A tyrosine on a β-strand, with a proline next to it, marked the site studied on the tail-completion protein from Pedobacter. Phenylalanines, arginines and a pair of loop aspartates lay on the same surface. The binder was a helical minibinder of 64 residues.

Target sequence, possibly one domain of the protein: MGTTTALSAQESIFNRLIAADVINTSSLTGGIFKNRRPKDSLKEDIVVRVFIMNAEQVQEGVINVNIHVPNLNLTNDSTQPDEDRLIRITDIVVSALKDYRGYDYWFTIKVPGMPYPDDNNWFSNIQVEFTTLLK

Starting binder: SKEEYERQVRKIEALLLELQMLLNIYAAFGDEESHKKIRQLERELDEAYEELEKLEEEYAKEQQ

Here is the predicted structure of the unmutated complex.
């Protein structure tokens, strides 16, 4: 039986994004964080957060990778998404994670980016299935 | 304490499950109600993780 937990799966995703140099490749203004980003951040941040781990023959879990991008500053409207940045950063992250295989685990992109509005930003939600043969 | 930490983990797991259901609903329907609930739940999760980090620090100190 493996000792893989939701945090171990989260760490695997986080480490892959670092190894793929996503921050520099995307010119991200903020950082990559586990669980939550800095309070009141006005930067572009990536948050890696576990969703759920199921006990099965092959241990599986879904990890959310959320790409936060500040809203556009339009005249009398600060609620609109910066779609160009959301799409660009999403594509880079998906490319880093798509079909990635480690020693005894692999990633499958289940949702390749779905935009959601937040308060002063929008985030693109990427859902990554983590699969391992360790139980 | 260890019990406080474990209780907080279970709270976060429940919130994460609820969030995934809401994300799926919003992805399917794009409705304002699901969006409002997702925003509220994200704030609750931020607070819950902040508390978990404090409990982790307390537990680590107890092990020294």
């Amino acid at each position: 039986m493996g000792t893989t937990t939701a945090l171990s799966a989260q760490e695997s995703i986080f480490n892959r994004l670092i190894a793929a140099d996503v921050i520099n490749t995307s010119s991200l203004t903020g950082g990559i964080f586990k669980n939550r980003r800095p309070k009141d951040s006005l930067k572009e941040d990536i948050v890696v957060r576990v969703f759920i781990m199921n006990a099965e023959q092959v241990q599986e879990g879904v990890i959310n990778v959320n790409i936060h991008v500040p809203n556009l500053n339009l005249t009398n409207d600060s609620t609109q998404p910066d779609e160009d940045r959301l799409i660009r950063i999403t594509d880079i992250v998906v490319s880093a994670l798509k079909d990635y295989r480690g020693y005894d685990y692999w990633f499958t992109i289940k949702v390749p980016g779905m935009p959601y509005p937040d308060d002063n930003n929008w985030f693109s939600n990427i859902q990554v299935e983590f699969t391992t043969l360790l139980k | 304490s260890k019990e406080e930490y474990e209780r907080q983990v279970r709270k976060i797991e429940a919130l994460l499950l609820e969030l995934q259901m809401l994300l799926n609903i919003y992805a399917a329907f794009g409705d304002e109600e699901s969006h409002k609930k997702i925003r509220q739940l994200e704030r609750e999760l931020d607070e819950a993780y902040e508390e978990l980090e404090k409990l982790e620090e307390e537990y680590a100190k107890e092990q020294q």

All structures and binding effects described here came from computation, not experiment.

At the start, the binder's first helix laid L16, L17 and Q20 against target F51, and L23 and Y26 against that tyrosine, Y116. The second helix supplied charge, pairing binder R39, E42 and E53 with target D119, R49 and R36, respectively. Each mutant was built on the best design so far, the incumbent, and compared with it.

The takeaway for R43M was that predicted binding deteriorated. Binder R43, on the second helix, had only grazed target D119, yet with methionine there the binder could not be placed reliably. A positive side chain can attract an aspartate without close contact, so the lost charge may have mattered. The starting design remained the incumbent.

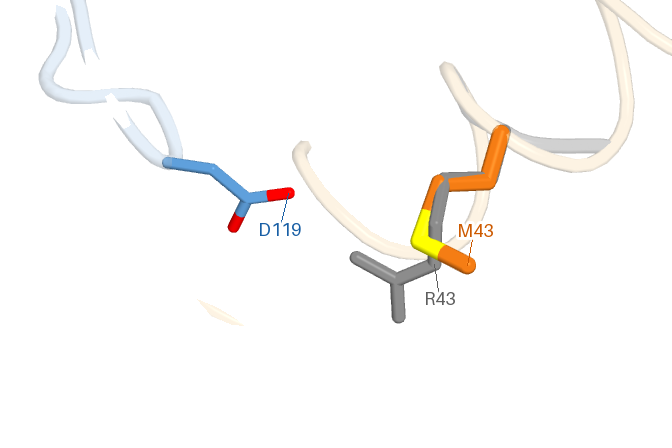
R43M laid onto the earlier pose near target D119, with the old side chain gray, the new one orange and the target blue. In every panel, a dashed line is a polar contact in that particular model; the discussion ignores those that don't recur across predictions.

The E53A mutant lost predicted affinity and was set aside. Binder E53, further along the second helix, had formed a salt bridge with R36 in a target loop. Alanine has neither the charge nor the reach for that pairing, which probably explained why no convincing complex emerged.

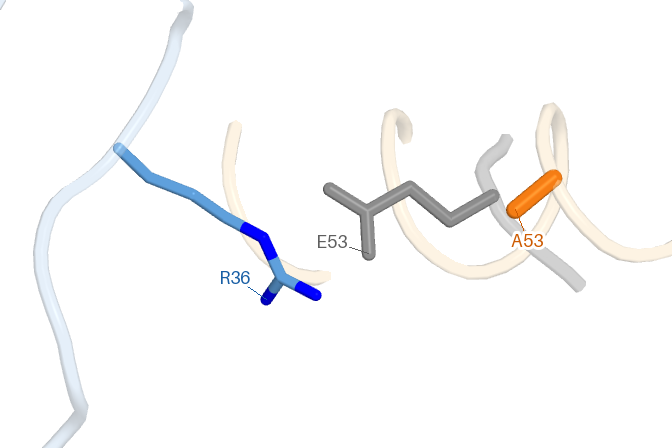
E53A, shown with target R36.

The L23M mutant was expected to bind more tightly than the incumbent. Methionine kept the backbone hydrogen bond and the packing that leucine had made with target Y116, and also reached target N125. Elsewhere, binder Y49 gained contact with target R36, while binder Q20 lost its hydrogen bond to target N64. A longer, unbranched, flexible side chain may have followed the surface of the strands more closely. L23M was carried forward.

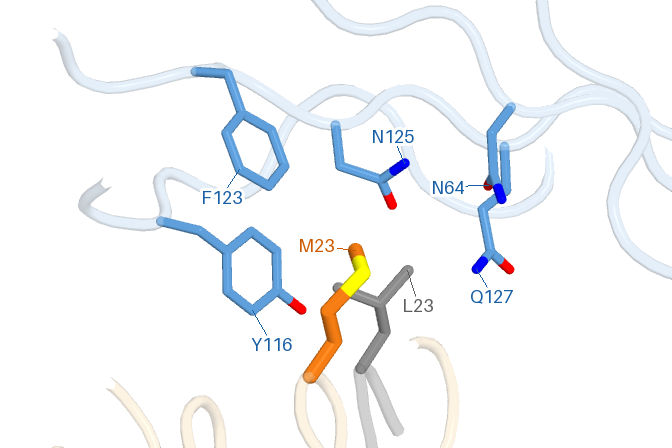
L23M among target N64, Y116, F123, N125 and Q127.

For Q20E+M23N+H35R, predicted affinity was greatly diminished versus the incumbent. Binder Q20 had rested on target F51 and, by now, hydrogen-bonded to target Q127. Binder M23 had covered target Y116 and N125, and binder H35 had met target P117. The mutant had no dependable binding geometry. Putting charged or small polar groups against these rings was plausibly costly, but no single change could be blamed.

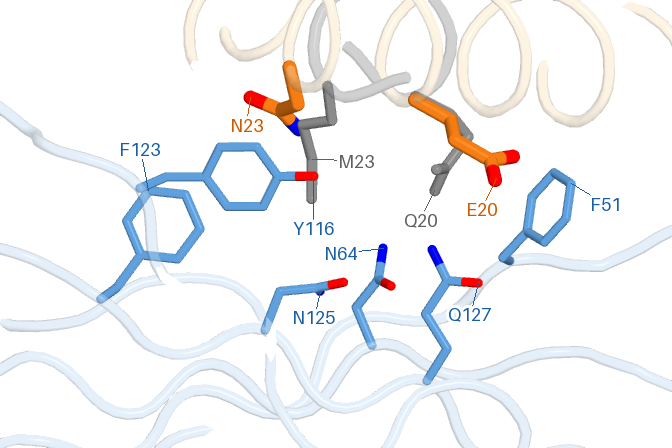
Q20E and M23N, with target F51, Y116, N125 and Q127 among the residues drawn.

With L45T, the takeaway was that modelled binding improved. Leucine and threonine alike only brushed target R49 from this second-helix position, but neighbouring binder D46 gained a salt bridge to that arginine. The smaller, more polar side chain perhaps let the charged groups settle together, which would make the benefit indirect. L45T joined L23M in the incumbent.

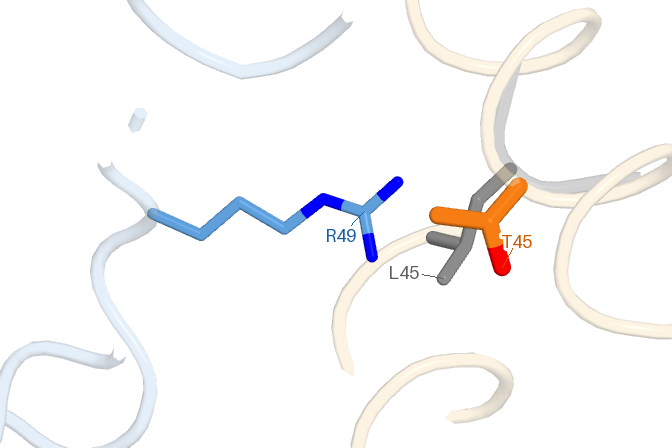
L45T beside target R49.

The I12Y mutant lost a great deal of computed affinity. On the first helix, I12 had lain against target M1, whereas tyrosine hydrogen-bonded to target N35. Other contacts appeared, including a salt bridge from binder R39 to target D119, but binder I38 left target F123 and binder E42 left target D118. The bulky ring may have disturbed the seating of the second helix, and the new polar bonds evidently did not compensate.

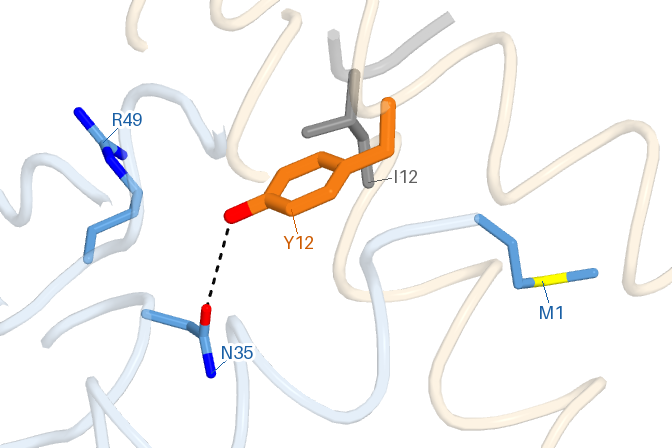
I12Y with target M1, N35 and R49.

The M23R+E42K+Y49N mutant was predicted to bind far less tightly than the incumbent, and its position on the target was uncertain. Binder M23 had nestled against target Y116, F123 and N125, binder E42 had paired with target R49, and binder Y49 had spread across target M1, N35, R36 and R49. Charge in an aromatic patch, a lysine facing an arginine and the loss of a broad ring were all plausible penalties, which this mutant could not separate.

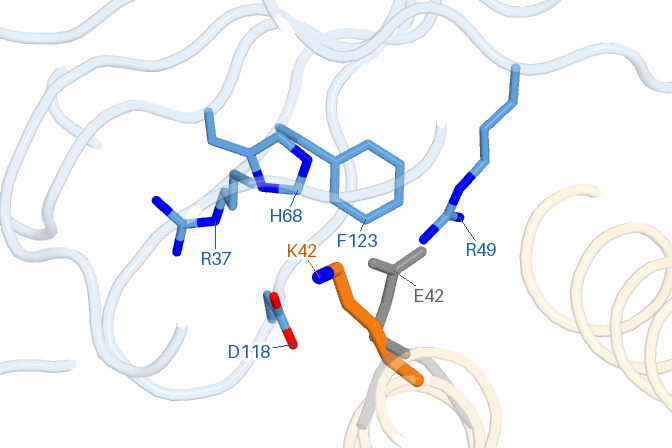
E42K laid onto the earlier pose, near target R37, R49, H68, D118 and F123.

For I38M+Y49E+E53W, modelled affinity was sharply diminished. These second-helix changes replaced the isoleucine touching target F123, the tyrosine lying across target N35, R36 and R49, and the glutamate paired with target R36. No trustworthy complex resulted. Losing the salt bridge echoed E53A, although the other changes could also have contributed.

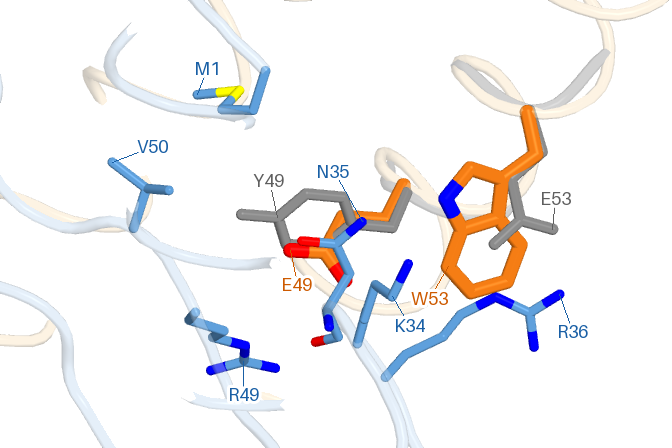
Y49E and E53W laid onto the earlier pose, with target residues including N35, R36 and R49.

The takeaway for A27T+E42L+L52D was a large deterioration in predicted binding. Binder A27 had sat against target Y116, binder E42 had bridged to target R49, and binder L52 had only skimmed target M1. With no reliable placement of the mutant, explanations remained guesses: threonine might have crowded the tyrosine, leucine could not pair with arginine, and both threonine and aspartate suit a helix less well than the residues they replaced.

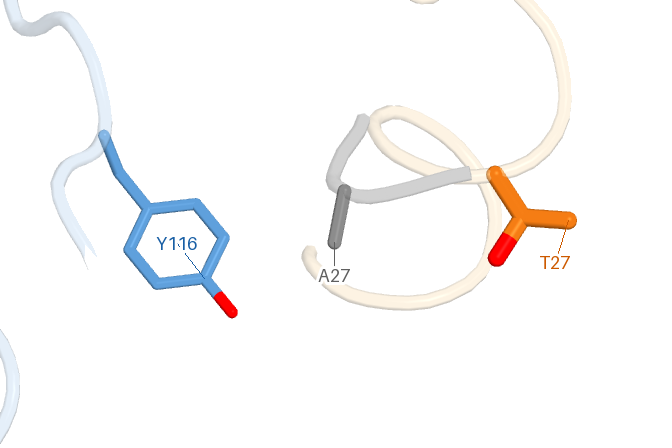
A27T laid onto the earlier pose beside target Y116.

The E42P mutant lost much of its predicted affinity and found no well-defined place on the target. Binder E42 had touched target D118 and F123 as well as pairing with R49. Proline removed the charge, but it also lacks the amide hydrogen needed within a helix, so distortion of the second helix was a likely cause. The incumbent still carried only L23M+L45T.

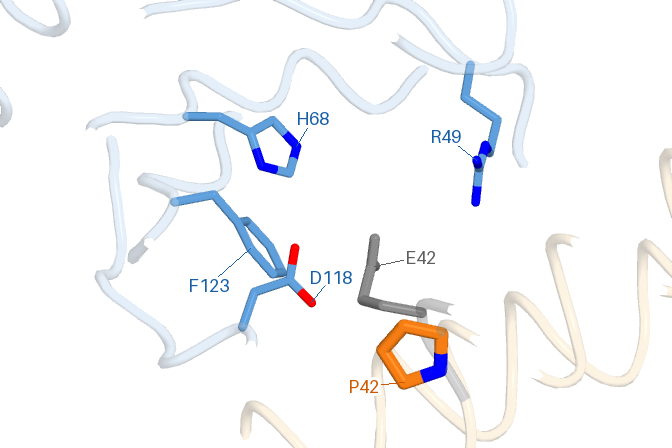
E42P with target R49, H68, D118 and F123.

The E13Q+L17I+H35A mutant was expected to hold the target more tightly than the incumbent. On the first helix, Q13 gave up the contact E13 had made with target M1, and I17 stayed at the fringe of target F51. On the second, H35 had leaned on target P117 and hydrogen-bonded to the backbone of target D118, whereas A35 scarcely reached the proline. Binder R39 took over both roles, while binder I12 lost contact with target M1. Alanine may have made room for the arginine, but none of the changes was tested alone. All three were carried forward.

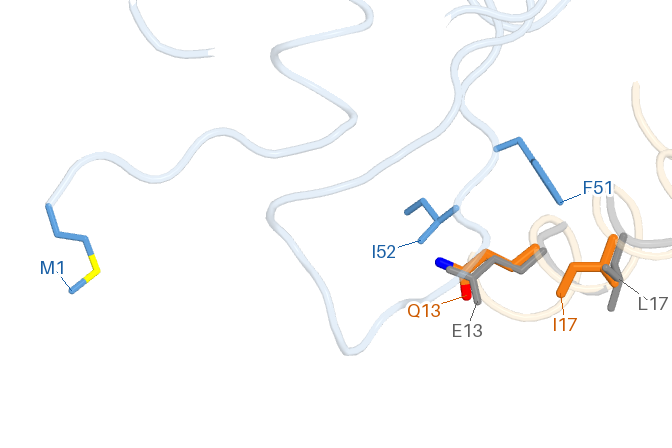
E13Q and L17I with target M1, F51 and I52.

For Y26F, predicted affinity was roughly retained. Phenylalanine preserved this first-helix position's contacts with target Y116 and P117 and added one with target W122. The ring therefore seemed to do the useful work, with the hydroxyl dispensable. The extra contact brought no clear advantage, and the incumbent kept Y26.

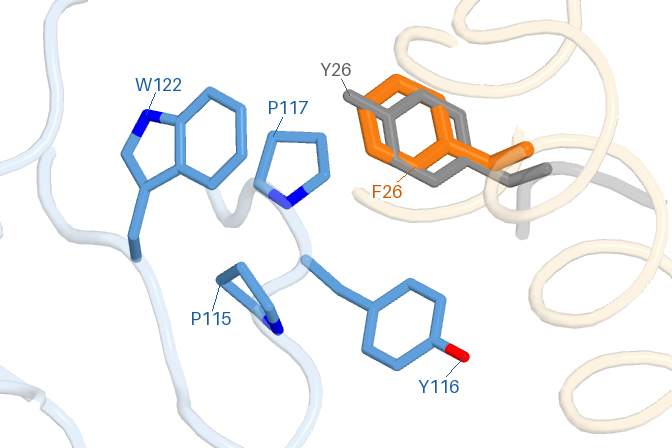
Y26F with target P115, Y116, P117 and W122.

With E42N, the takeaway was that computed binding held about steady. Binder E42 had been attracted to target R49 but also lay close to the like charge of target D118. Asparagine gave up the salt bridge and the contact with target F123, and hydrogen-bonded to D118 instead. Lost attraction and relieved repulsion may have roughly cancelled. The change was not kept, but it suggested that E42P had suffered from more than a missing charge.

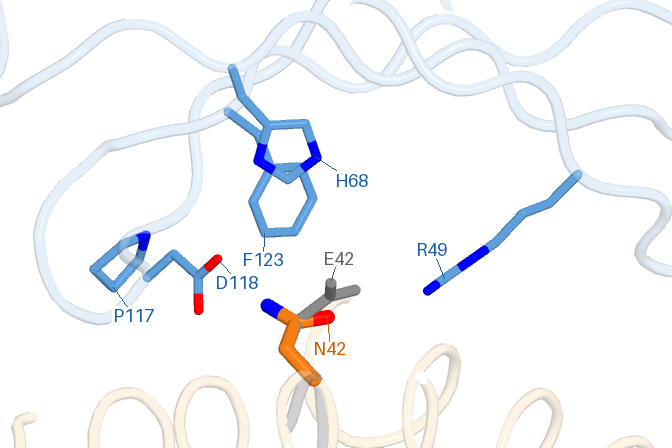
E42N with target R49, H68, P117, D118 and F123.

The L16Y mutant suffered a large loss of predicted affinity. On the first helix, L16 had rested against target R49, whereas tyrosine lay against target F51. Binder Q13 and T45 gained contacts with target I52 and R49, respectively, but binder M23 lost target F123 and binder Y49 lost target R36. The larger ring seemed to find its aromatic partner at the expense of the fit elsewhere.

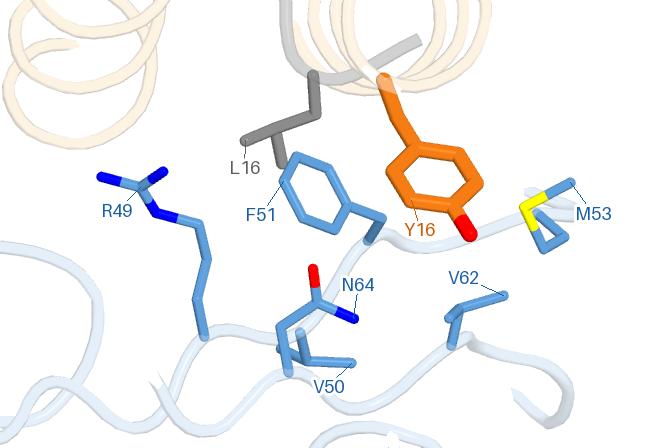
L16Y with target residues including R49, V50 and F51.

The V9K mutant was expected to bind about as well as the incumbent. Neither valine nor lysine made a lasting target contact from this position early in the first helix, which probably explained why the added charge was tolerated. The incumbent kept V9.

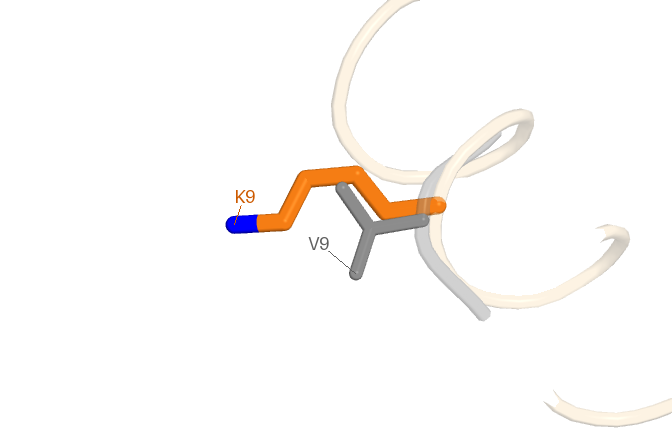
V9K, with no target residue close enough to be drawn.

For V9K+L22Q+E42N, computed affinity was greatly diminished. Binder positions 9 and 22 had no persistent target contact before or after, yet the binder shifted. Its N42 hydrogen-bonded to the backbone of target P117 and touched target F123, while binder Q20, N24 and I38 gained contacts with target Y116. Binder L16, Q20 and M23 lost their respective contacts with target R49, Q127 and F123. Since V9K and E42N had each been tolerated alone, suspicion fell on L22Q, which perhaps loosened the packing between the helices. An effect of the combination could not be excluded.

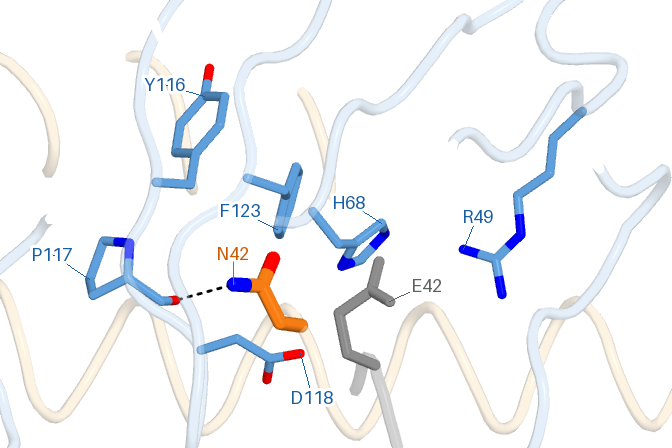
E42N in the combined mutant, with target residues including Y116, P117 and F123.

The takeaway for L16R was that predicted binding deteriorated. Arginine stayed against target R49, reached target V50 and hydrogen-bonded to its backbone, and binder Q20 regained its hydrogen bond to target N64. Those gains alone did not explain the result. Confining a positive charge beside R49 may have cost more than the bonds returned. Taken with L16Y, this suggested a position suited to a moderately sized hydrophobic side chain.

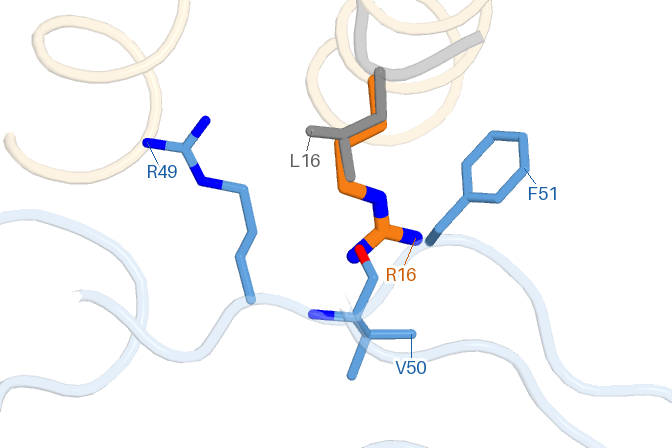
L16R with target R49, V50 and F51.

The best design overall thus carried E13Q+L17I+L23M+H35A+L45T. It was predicted to bind far better than the start, and its interface was modelled with confidence.

Final binder: SKEEYERQVRKIQALLIELQMLMNIYAAFGDEESAKKIRQLERETDEAYEELEKLEEEYAKEQQ

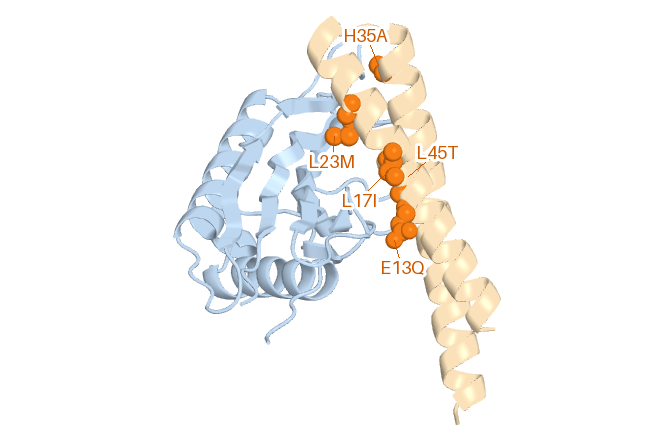
The final complex, with the target pale blue, the binder pale orange and side chains that differ from the start as orange spheres.

On the binder's first helix, the predictions favored close, uncharged contact. That meant leucine at 16 against target R49, glutamine at 20 against target F51 and Q127, and flexible methionine at 23 across target Y116, F123 and N125. Either tyrosine or phenylalanine served at 26 against target Y116 and P117, with a small alanine at 27 alongside.

On the second helix, they favored complementary charge: binder R39 and R43 at the target's D118 and D119 loop, binder D46 at target R49, and binder E53 at target R36. Binder I38 covered target F123, the ring of binder Y49 lay across the target's arginines, and position 42 accepted glutamate or asparagine. Smaller side chains were favored at 45 and possibly at 35, apparently because they let neighbours engage.

The predictions argued against proline within the second helix, tyrosine at 12 or 16, arginine at 16, and removing the charges at 43 or 53. More tentatively, they also warned against making binder L22 polar, even though it had no steady contact with the target.